# Fitting a nanobody around a phenylalanine

A phenylalanine sits on a strand of our target, a DUF370 domain-containing protein from Bacillaceae, offering its aromatic ring to a binder. The site also takes in neighboring strand residues and a helical stretch that mixes greasy and charged side chains.

Target sequence: MYIHLGDDFVVPSKDVIFIMDYPSSKTSDIVSEFLEKQKEKVIQLSEGDAKSIVVTEKHIYFSPLSSSTLKKRAHIAFDIDSTRKISIMAP

Starting nanobody: EVQLVESGGGLVQPGRSLTLSCAASGFTSSIVIMGWYRQAPGKQRELVAAILGGDTRYADSVKGRFTISRDNAKNSIYLQMNSLRPEDTALYYCAAWPDSSLPPYWGQGTQVTVSS

In silico complex, binder last:
């Protein structure tokens, strides 16, 4: 099973670890630092207009499709803690 | 020296519960994502659950039965496995993605066997 990430690019659905909104990556220092340190493994599927980030085992994709669109395609259930009590901030 | 040490596996009857633990040590940078994979004999390794900050992801086959949690102070994750089924039988691996590595580091695995 493959997921279309836009621009005719596909990845095996089994390789997908996380799908997140691109703007959400800017509000978390942990995510921002991860993306910067992994920049050589980032594949941009659109120029400057990313809507979502797809983390896989081997690459990180910046997709022009929204995270909700990709989650529907991926058949991935995300279980977000409804209390949101733990946003562990690094010093 | 990076280490991931799993524990908590065992032989249990269908319908019972187990809690797996994984302790991470030796990492020089922040661990961004941690997760559990499993591999049954003759099958491909599959993602069971992963955690990033407060966000969690589960495989469809375990949703509603398994819960991943993380203790950042101990660099540890846990997998609460409820309502276990024979098809959950597998070697369960801990995986960690530090901010400096996209291929994860792997533990050695802990065996879970669900049988009458």
């Amino acid at each position: 099973m493959y997921i279309h990430l836009g621009d005719d690019f596909v990845v095996p659905s089994k390789d997908v670890i996380f799908i997140m909104d691109y703007p959400s990556s800017k509000t978390s220092d942990i995510v921002s630092e991860f993306l910067e340190k992994q920049k050589e493994k980032v594949i941009q599927l659109s120029e400057g207009d990313a809507k979502s980030i797809v983390v896989t085992e081997k690459h990180i994709y910046f997709s022009p499709l929204s995270s909700s669109t990709l989650k529907k395609r991926a058949h991935i259930a995300f279980d977000i803690d409804s209390t949101r009590k733990i946003s562990i901030m690094a010093p | 020296e990076v280490q991931l040490v799993e524990s908590g596996g065992g032989l249990v009857q269908p319908g019972r519960s187990l809690t797996l633990s994984c302790a991470a040590s030796g990492f020089t940078s922040s661990i961004v994502i941690m997760g559990w994979y499993r591999q049954a004999p003759g099958k491909q390794r599959e993602l069971v659950a992963a955690i990033l900050g407060g966000d969690t992801r589960y495989a469809d086959s375990v949703k509603g039965r398994f819960t991943i949690s993380r203790d950042n102070a101990k660099n540890s994750i846990y997998l609460q496995m409820n309502s276990l089924r024979p098809e959950d039988t597998a070697l369960y691996y801990c995986a960690a993605w530090p901010d400096s590595s996209l291929p994860p580091y792997w533990g050695q695995g802990t065996q879970v066997t669900v049988s009458s």

Numbering is sequential along each chain, with no antibody scheme, which makes that phenylalanine target F18. Every structure and outcome here comes from computation, not from an assay. Each mutant is built on, and compared with, the best design so far, called the working design.

## The F18 strand and the helical face

The first mutant combines R57W and W97Y. Binder R57, in the CDR2 loop, hydrogen-bonds to the backbone of target V16 and lies against F18, while binder W97, in CDR3, rests on target I17. With these mutations, the nanobody is predicted to bind less readily. Its placement is too uncertain to show new contacts. Tryptophan may be a poor substitute for arginine's flexible reach to the backbone, though the smaller ring at 97 could also contribute.

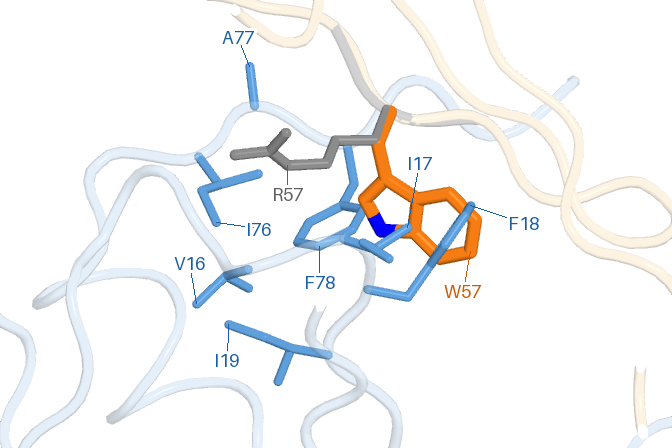
R57W overlaid on the earlier pose near target V16, I17 and F18, with the old side chain gray, the new one orange and target residues blue. Here and below, any dashes link polar atoms that lie close in one sampled model; the description keeps to bonds found in a majority of the models.

Next come V32I and D99Y. Binder V32, in CDR1, touches target I30 and F34. Binder D99 contacts target F34, forms a salt bridge with K37 and a backbone hydrogen bond to Q38, and sits near the like-charged E33. Against the working design, the prediction comes back worse. No reliable pose emerges, so crowding at 32 and loss of the salt bridge are both only guesses.

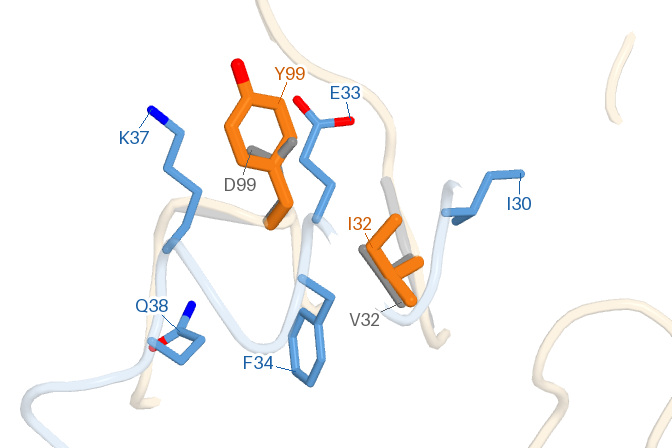
V32I and D99Y beside target I30, E33, F34, K37 and Q38.

R57Y replaces the binder's arginine at target V16 and F18, and P104T changes a CDR3 proline with no consistent target contact. In a word, predicted binding is worse. The new contacts cannot be trusted, but another aromatic at 57 in a losing pair hints that a ring cannot do arginine's job.

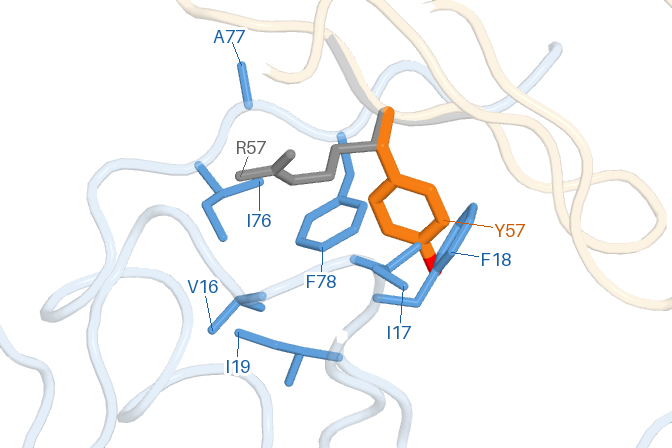
R57Y overlaid on the earlier pose near target V16, I17 and F18.

L52E and S100N alter a binder leucine lying on target F18 and a serine that grazes target Q38. Computationally, this mutant compares unfavorably with the working design. It has no dependable pose. A plausible cost is the carboxylate at 52, which would give up water to sit against a nonpolar ring, although S100N is not tested alone.

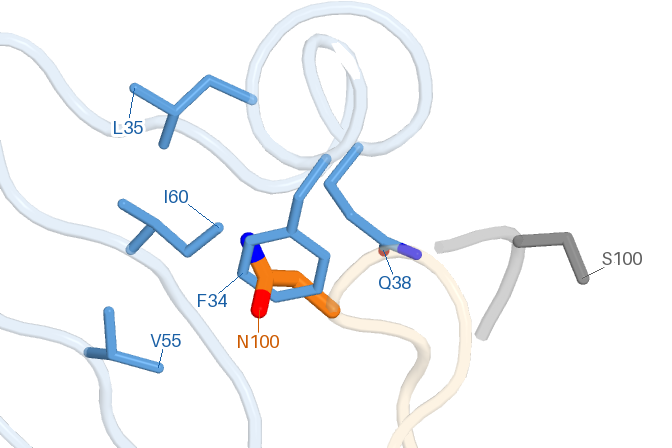
S100N overlaid on the earlier pose near target F34, L35 and Q38.

D99Y returns, now with D55S. Binder D55, in CDR2, only brushes target F18, and binder D99 is the partner of target K37. The computed verdict is roughly unchanged binding, and the working design stays. The pose is uncertain, but the result suggests that the salt bridge is dispensable. It also casts suspicion on V32I in the earlier pair, unless D55S is compensating here.

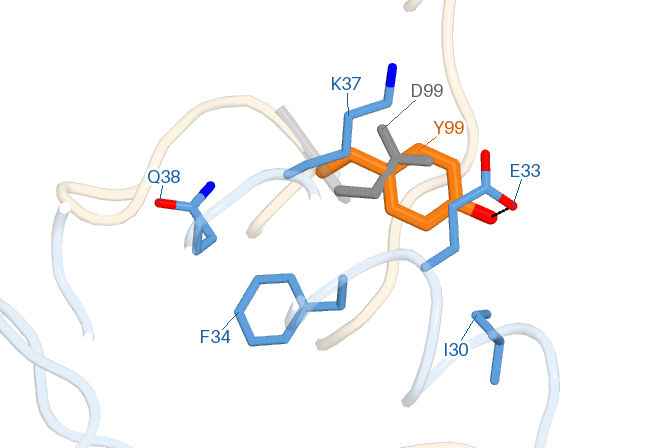
D99Y beside target E33, F34, K37 and Q38.

I33Y changes a CDR1 residue nestled against target I17 and F18, while Y58R changes a CDR2 residue with no regular partner. Swapping them in is expected to leave a weaker binder. Where it would sit is unclear. Tyrosine may be too bulky for the space isoleucine fills, but the new charge at 58 could matter as well.

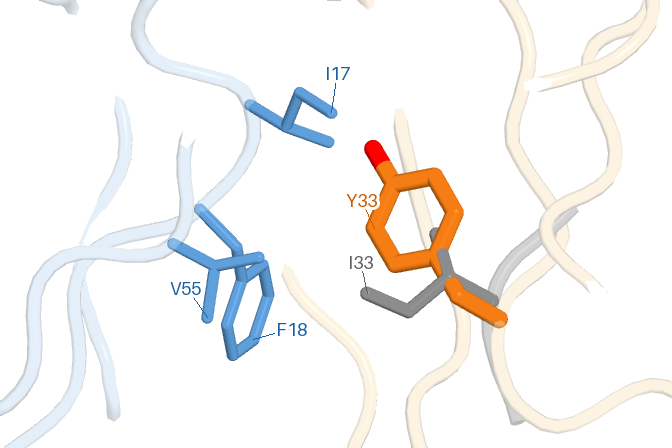
I33Y beside target I17, F18 and V55.

## CDR2 and the edges of the site

G54S and D55S alter neighbors at the binder's edge, where G54 makes no lasting contact and D55 skims target F18. The nanobody is predicted to bind about as before, and neither mutation is kept. Binder S54 finds no steady partner and S55 still only skims the ring, so small polar groups here seem to add little.

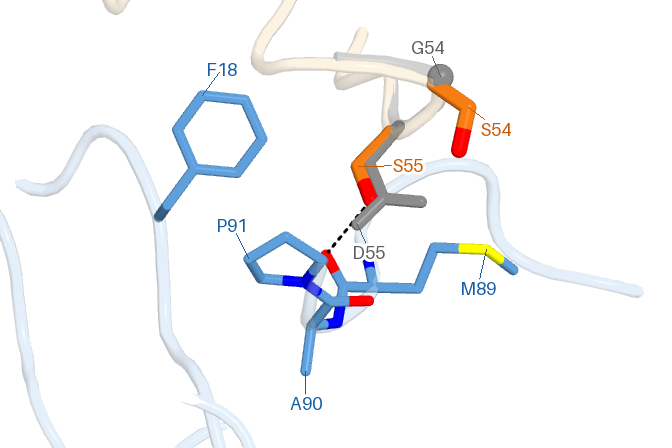
G54S and D55S near target F18, with the old binder overlaid on the new pose.

D55V and R57V put valines in place of that lightly engaged aspartate and the arginine that reaches target V16 and F18. The modelled comparison with the working design reads worse, and no clear pose comes with it. Valine's short side chain cannot donate a hydrogen bond, so losing the link to the target backbone is a reasonable suspect.

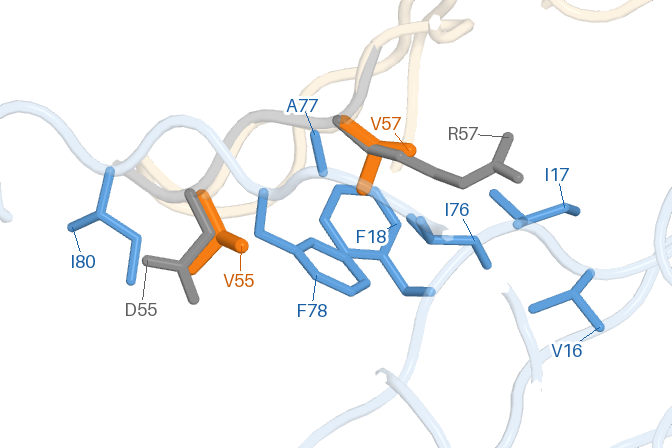
D55V and R57V overlaid on the earlier pose near target V16, F18 and I80.

V32W enlarges the binder residue touching target I30 and F34, and R57F puts a ring at the position facing target V16 and F18. The one-word forecast for binding is worse. The geometry is unresolved, but phenylalanine has no side-chain donor to offer the backbone, and tryptophan may crowd the helix.

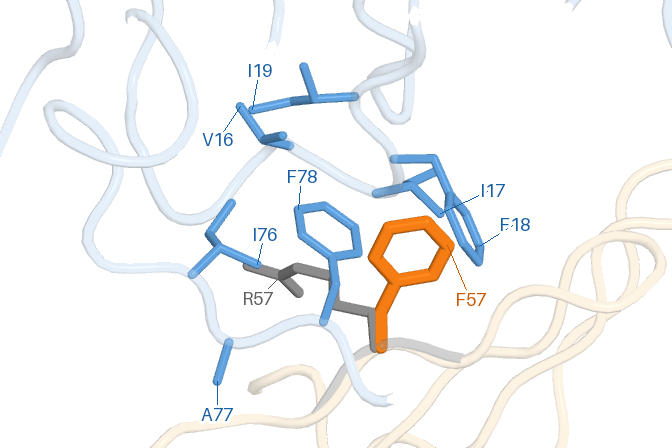
R57F overlaid on the earlier pose near target V16, I17 and F18.

D55R and P104W place large side chains at two binder positions, one with just a glancing touch on target F18 and the other with no stable contact. In the computation, this mutant binds favorably compared with the working design, and takes its place.

Binder R55 hydrogen-bonds to target S24, and binder W104 lies against target I17 and E57. The pose also shifts: binder S29 gains a hydrogen bond to target K37, binder I33 reaches target F34, and framework R45 forms a salt bridge with target E57. Binder D99 loses both its bridge to target K37 and its closeness to E33. Recruiting underused positions probably helps, though the credit cannot be divided between them.

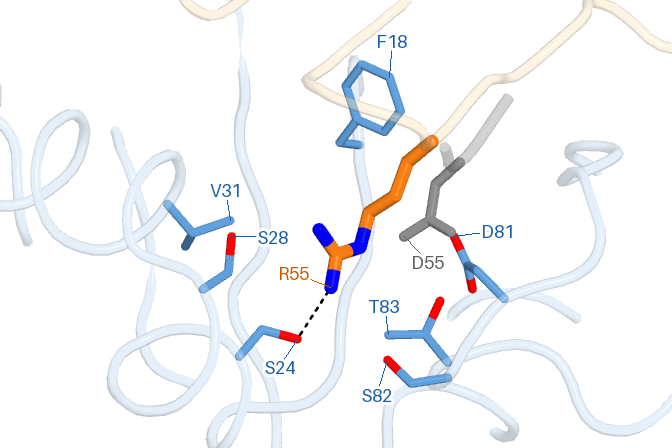
D55R with target F18, S24, S28 and D81.

## The strand contacts of the three loops

On this new background come R55S and W97F. Binder R55 bonds to target S24, and binder W97 now nestles among target I17, F34, V55, T56, E57 and I60. The predicted verdict is reduced binding. Binder S55 merely brushes target F18, binder F97 just grazes target T56 and E57, and the bond from binder S29 to target K37 disappears. Phenylalanine seems too small for tryptophan's place, although the lost hydrogen bonds may share the blame.

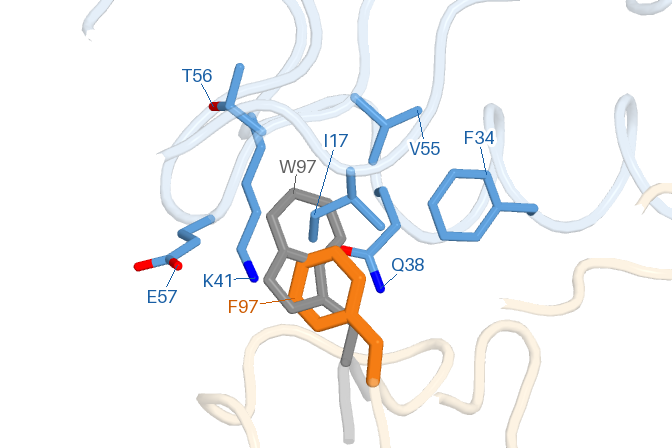
W97F among target I17, F34, V55, T56 and E57.

I33P and R57H follow. Binder I33 rests on target F18 and F34. Binder R57 now hydrogen-bonds to the backbone of target V16 and I17 and lies along F18, I76 and F78. These swaps are expected to leave a far weaker binder, with no trustworthy pose. Proline could distort CDR1, and histidine probably falls short of the backbone that arginine reaches.

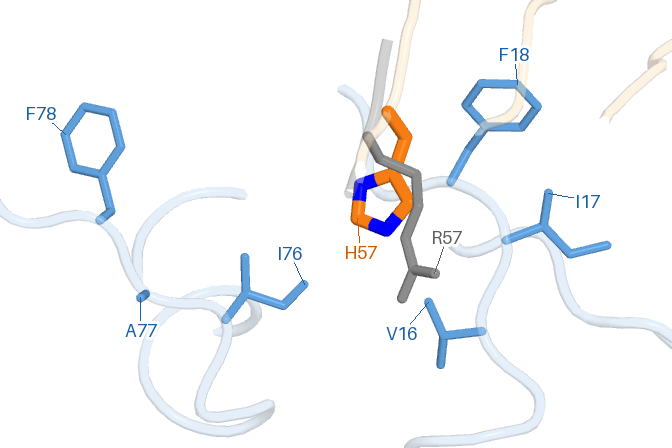
R57H near target V16, I17, F18, I76 and F78.

V32I is now paired with L52Q. Binder V32 has no persistent contact in the current pose, whereas binder L52 still leans on target F18. Computed binding compares very unfavorably with the working design. The mutant cannot be placed reliably, but both polar replacements at 52 appear in losing pairs, suggesting that F18 prefers a hydrocarbon neighbor. V32I has also lost twice, so it is not cleared.

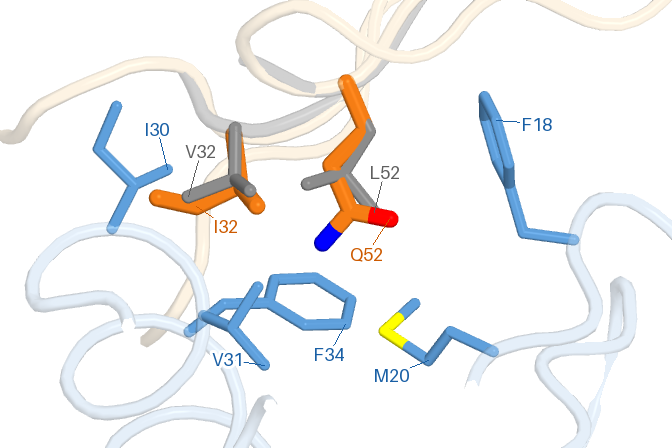
L52Q and V32I overlaid on the earlier pose near target F18, M20, I30 and F34.

A50F and R57Y bring rings to two binder positions that touch target F18, the second of which also holds the strand's backbone. Here the nanobody is predicted to bind far less readily. No convincing pose is available to explain it. Alanine may occupy a gap too tight for phenylalanine, and arginine's backbone bonds are presumably lost too.

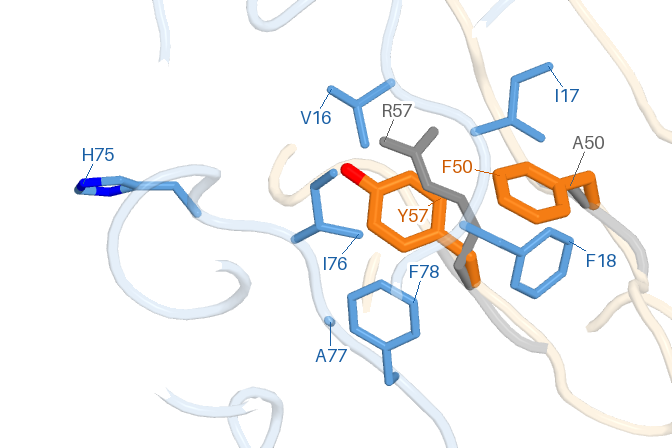
A50F and R57Y overlaid on the earlier pose near target V16, F18 and I76.

R55D restores the original aspartate where the binder meets target S24, and W104A trims the side chain lying on target I17 and E57. Set against the working design, the prediction is far worse. New contacts are unknown, but removing both recently added side chains supports the idea that at least one of them matters a good deal.

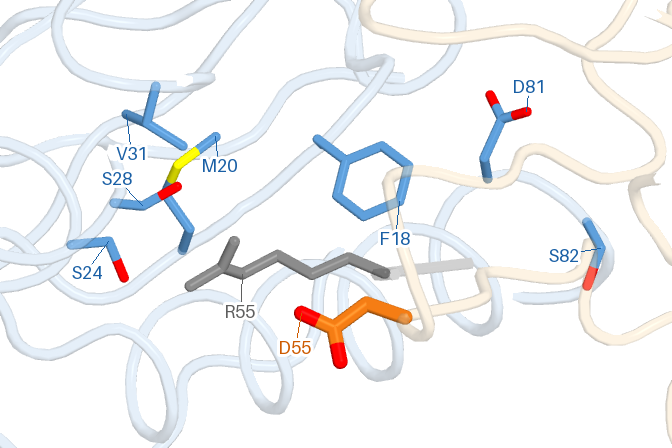
R55D with target F18, M20, S24 and D81.

R57K keeps the positive charge at the binder's contact with target V16 and I17, while W97V keeps a hydrophobic residue facing target I17, F34 and their neighbors. Put briefly, modelled binding is far worse, and the pose is unsettled. Lysine lacks arginine's flat, multi-donor head and valine has a fraction of tryptophan's surface, so charge and greasiness alone are apparently not enough.

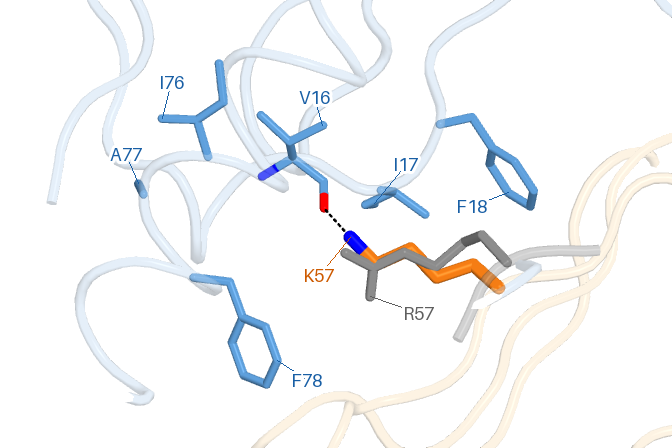
R57K near target V16, I17, F18, I76 and F78.

## CDR3 and the charged helix

D99Q neutralizes a binder aspartate that now simply rests against target K37, and P103S replaces a proline with no consistent contact. Computationally, the mutant binds better than the working design, and both mutations carry forward.

Binder Q99 touches and hydrogen-bonds to target E33, and binder S103 meets target E57. Binder S101 gains a backbone hydrogen bond to target Q38, while binder R55 trades its bond to target S24 for contact with F18. The links from binder S29 to target K37 and binder R45 to target E57 are lost. An amide likely suits E33 better than another acid does, and removing proline may let the loop settle differently.

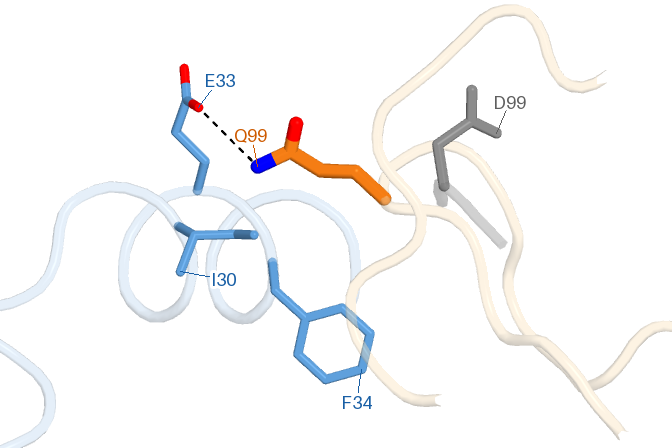
D99Q near target I30, E33 and F34, with the old binder overlaid on the new pose.

Q99K and L102R add positive charge to CDR3. Binder Q99 is bonded to target E33, and binder L102 lies against target K41, with a backbone hydrogen bond to it. The modelled verdict is improved binding, so this becomes the working design.

Binder K99 forms a salt bridge with target E33, touches K37 and makes a backbone hydrogen bond to Q38. Binder R102 keeps the backbone bond to target K41 and adds a salt bridge with E40. Matching the helix's glutamates is the likely benefit, though neither mutation is tested alone.

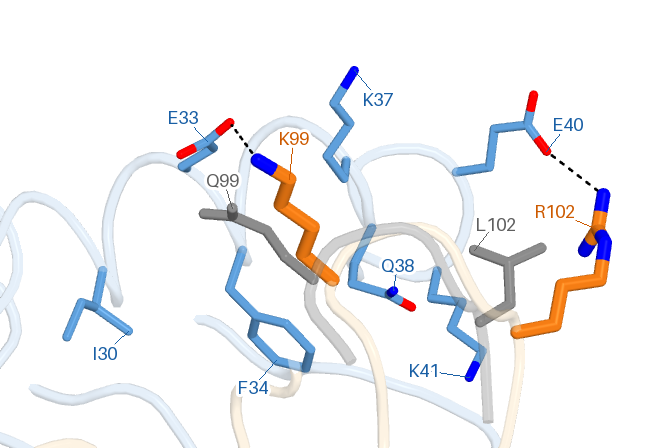
Q99K and L102R along target E33, K37, Q38, E40 and K41.

## The whole interface

The best design carries D55R, D99K, L102R, P103S and P104W relative to the start. It is predicted to bind far better than the starting nanobody, with moderate confidence in the modelled interface.

Final sequence: EVQLVESGGGLVQPGRSLTLSCAASGFTSSIVIMGWYRQAPGKQRELVAAILGGRTRYADSVKGRFTISRDNAKNSIYLQMNSLRPEDTALYYCAAWPKSSRSWYWGQGTQVTVSS

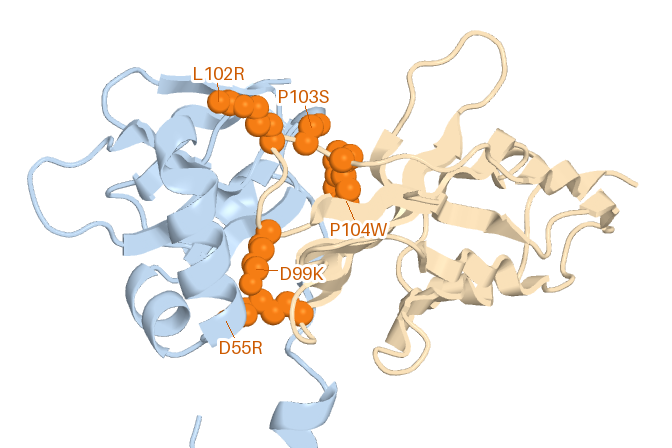
The final complex, with the target pale blue, the binder pale orange and side chains that differ from the start as orange spheres.

The predictions favor a binder that surrounds target F18 with compact nonpolar side chains, here I33, A50 and L52. They favor arginine at binder 57, bonded to the backbone of target V16 and I17, and tryptophan at binder 97, spanning target I17 and F34. Every mutant that replaces either fares worse, though always alongside a second mutation.

Around that core, the favored binder has a long arginine at 55 against target F18 and M20, a broad tryptophan at 104 against target I17 and E57, and a small serine at 103 hydrogen-bonded to target E57. Positive side chains at binder 99 and 102 pair with target E33 and E40.

With the caution that paired mutations demand, the predictions argue against polar residues at binder 52, added bulk at 32, 33 or 50, proline at 33, smaller side chains at 97 or 104, and giving up the arginine at 57, even for lysine.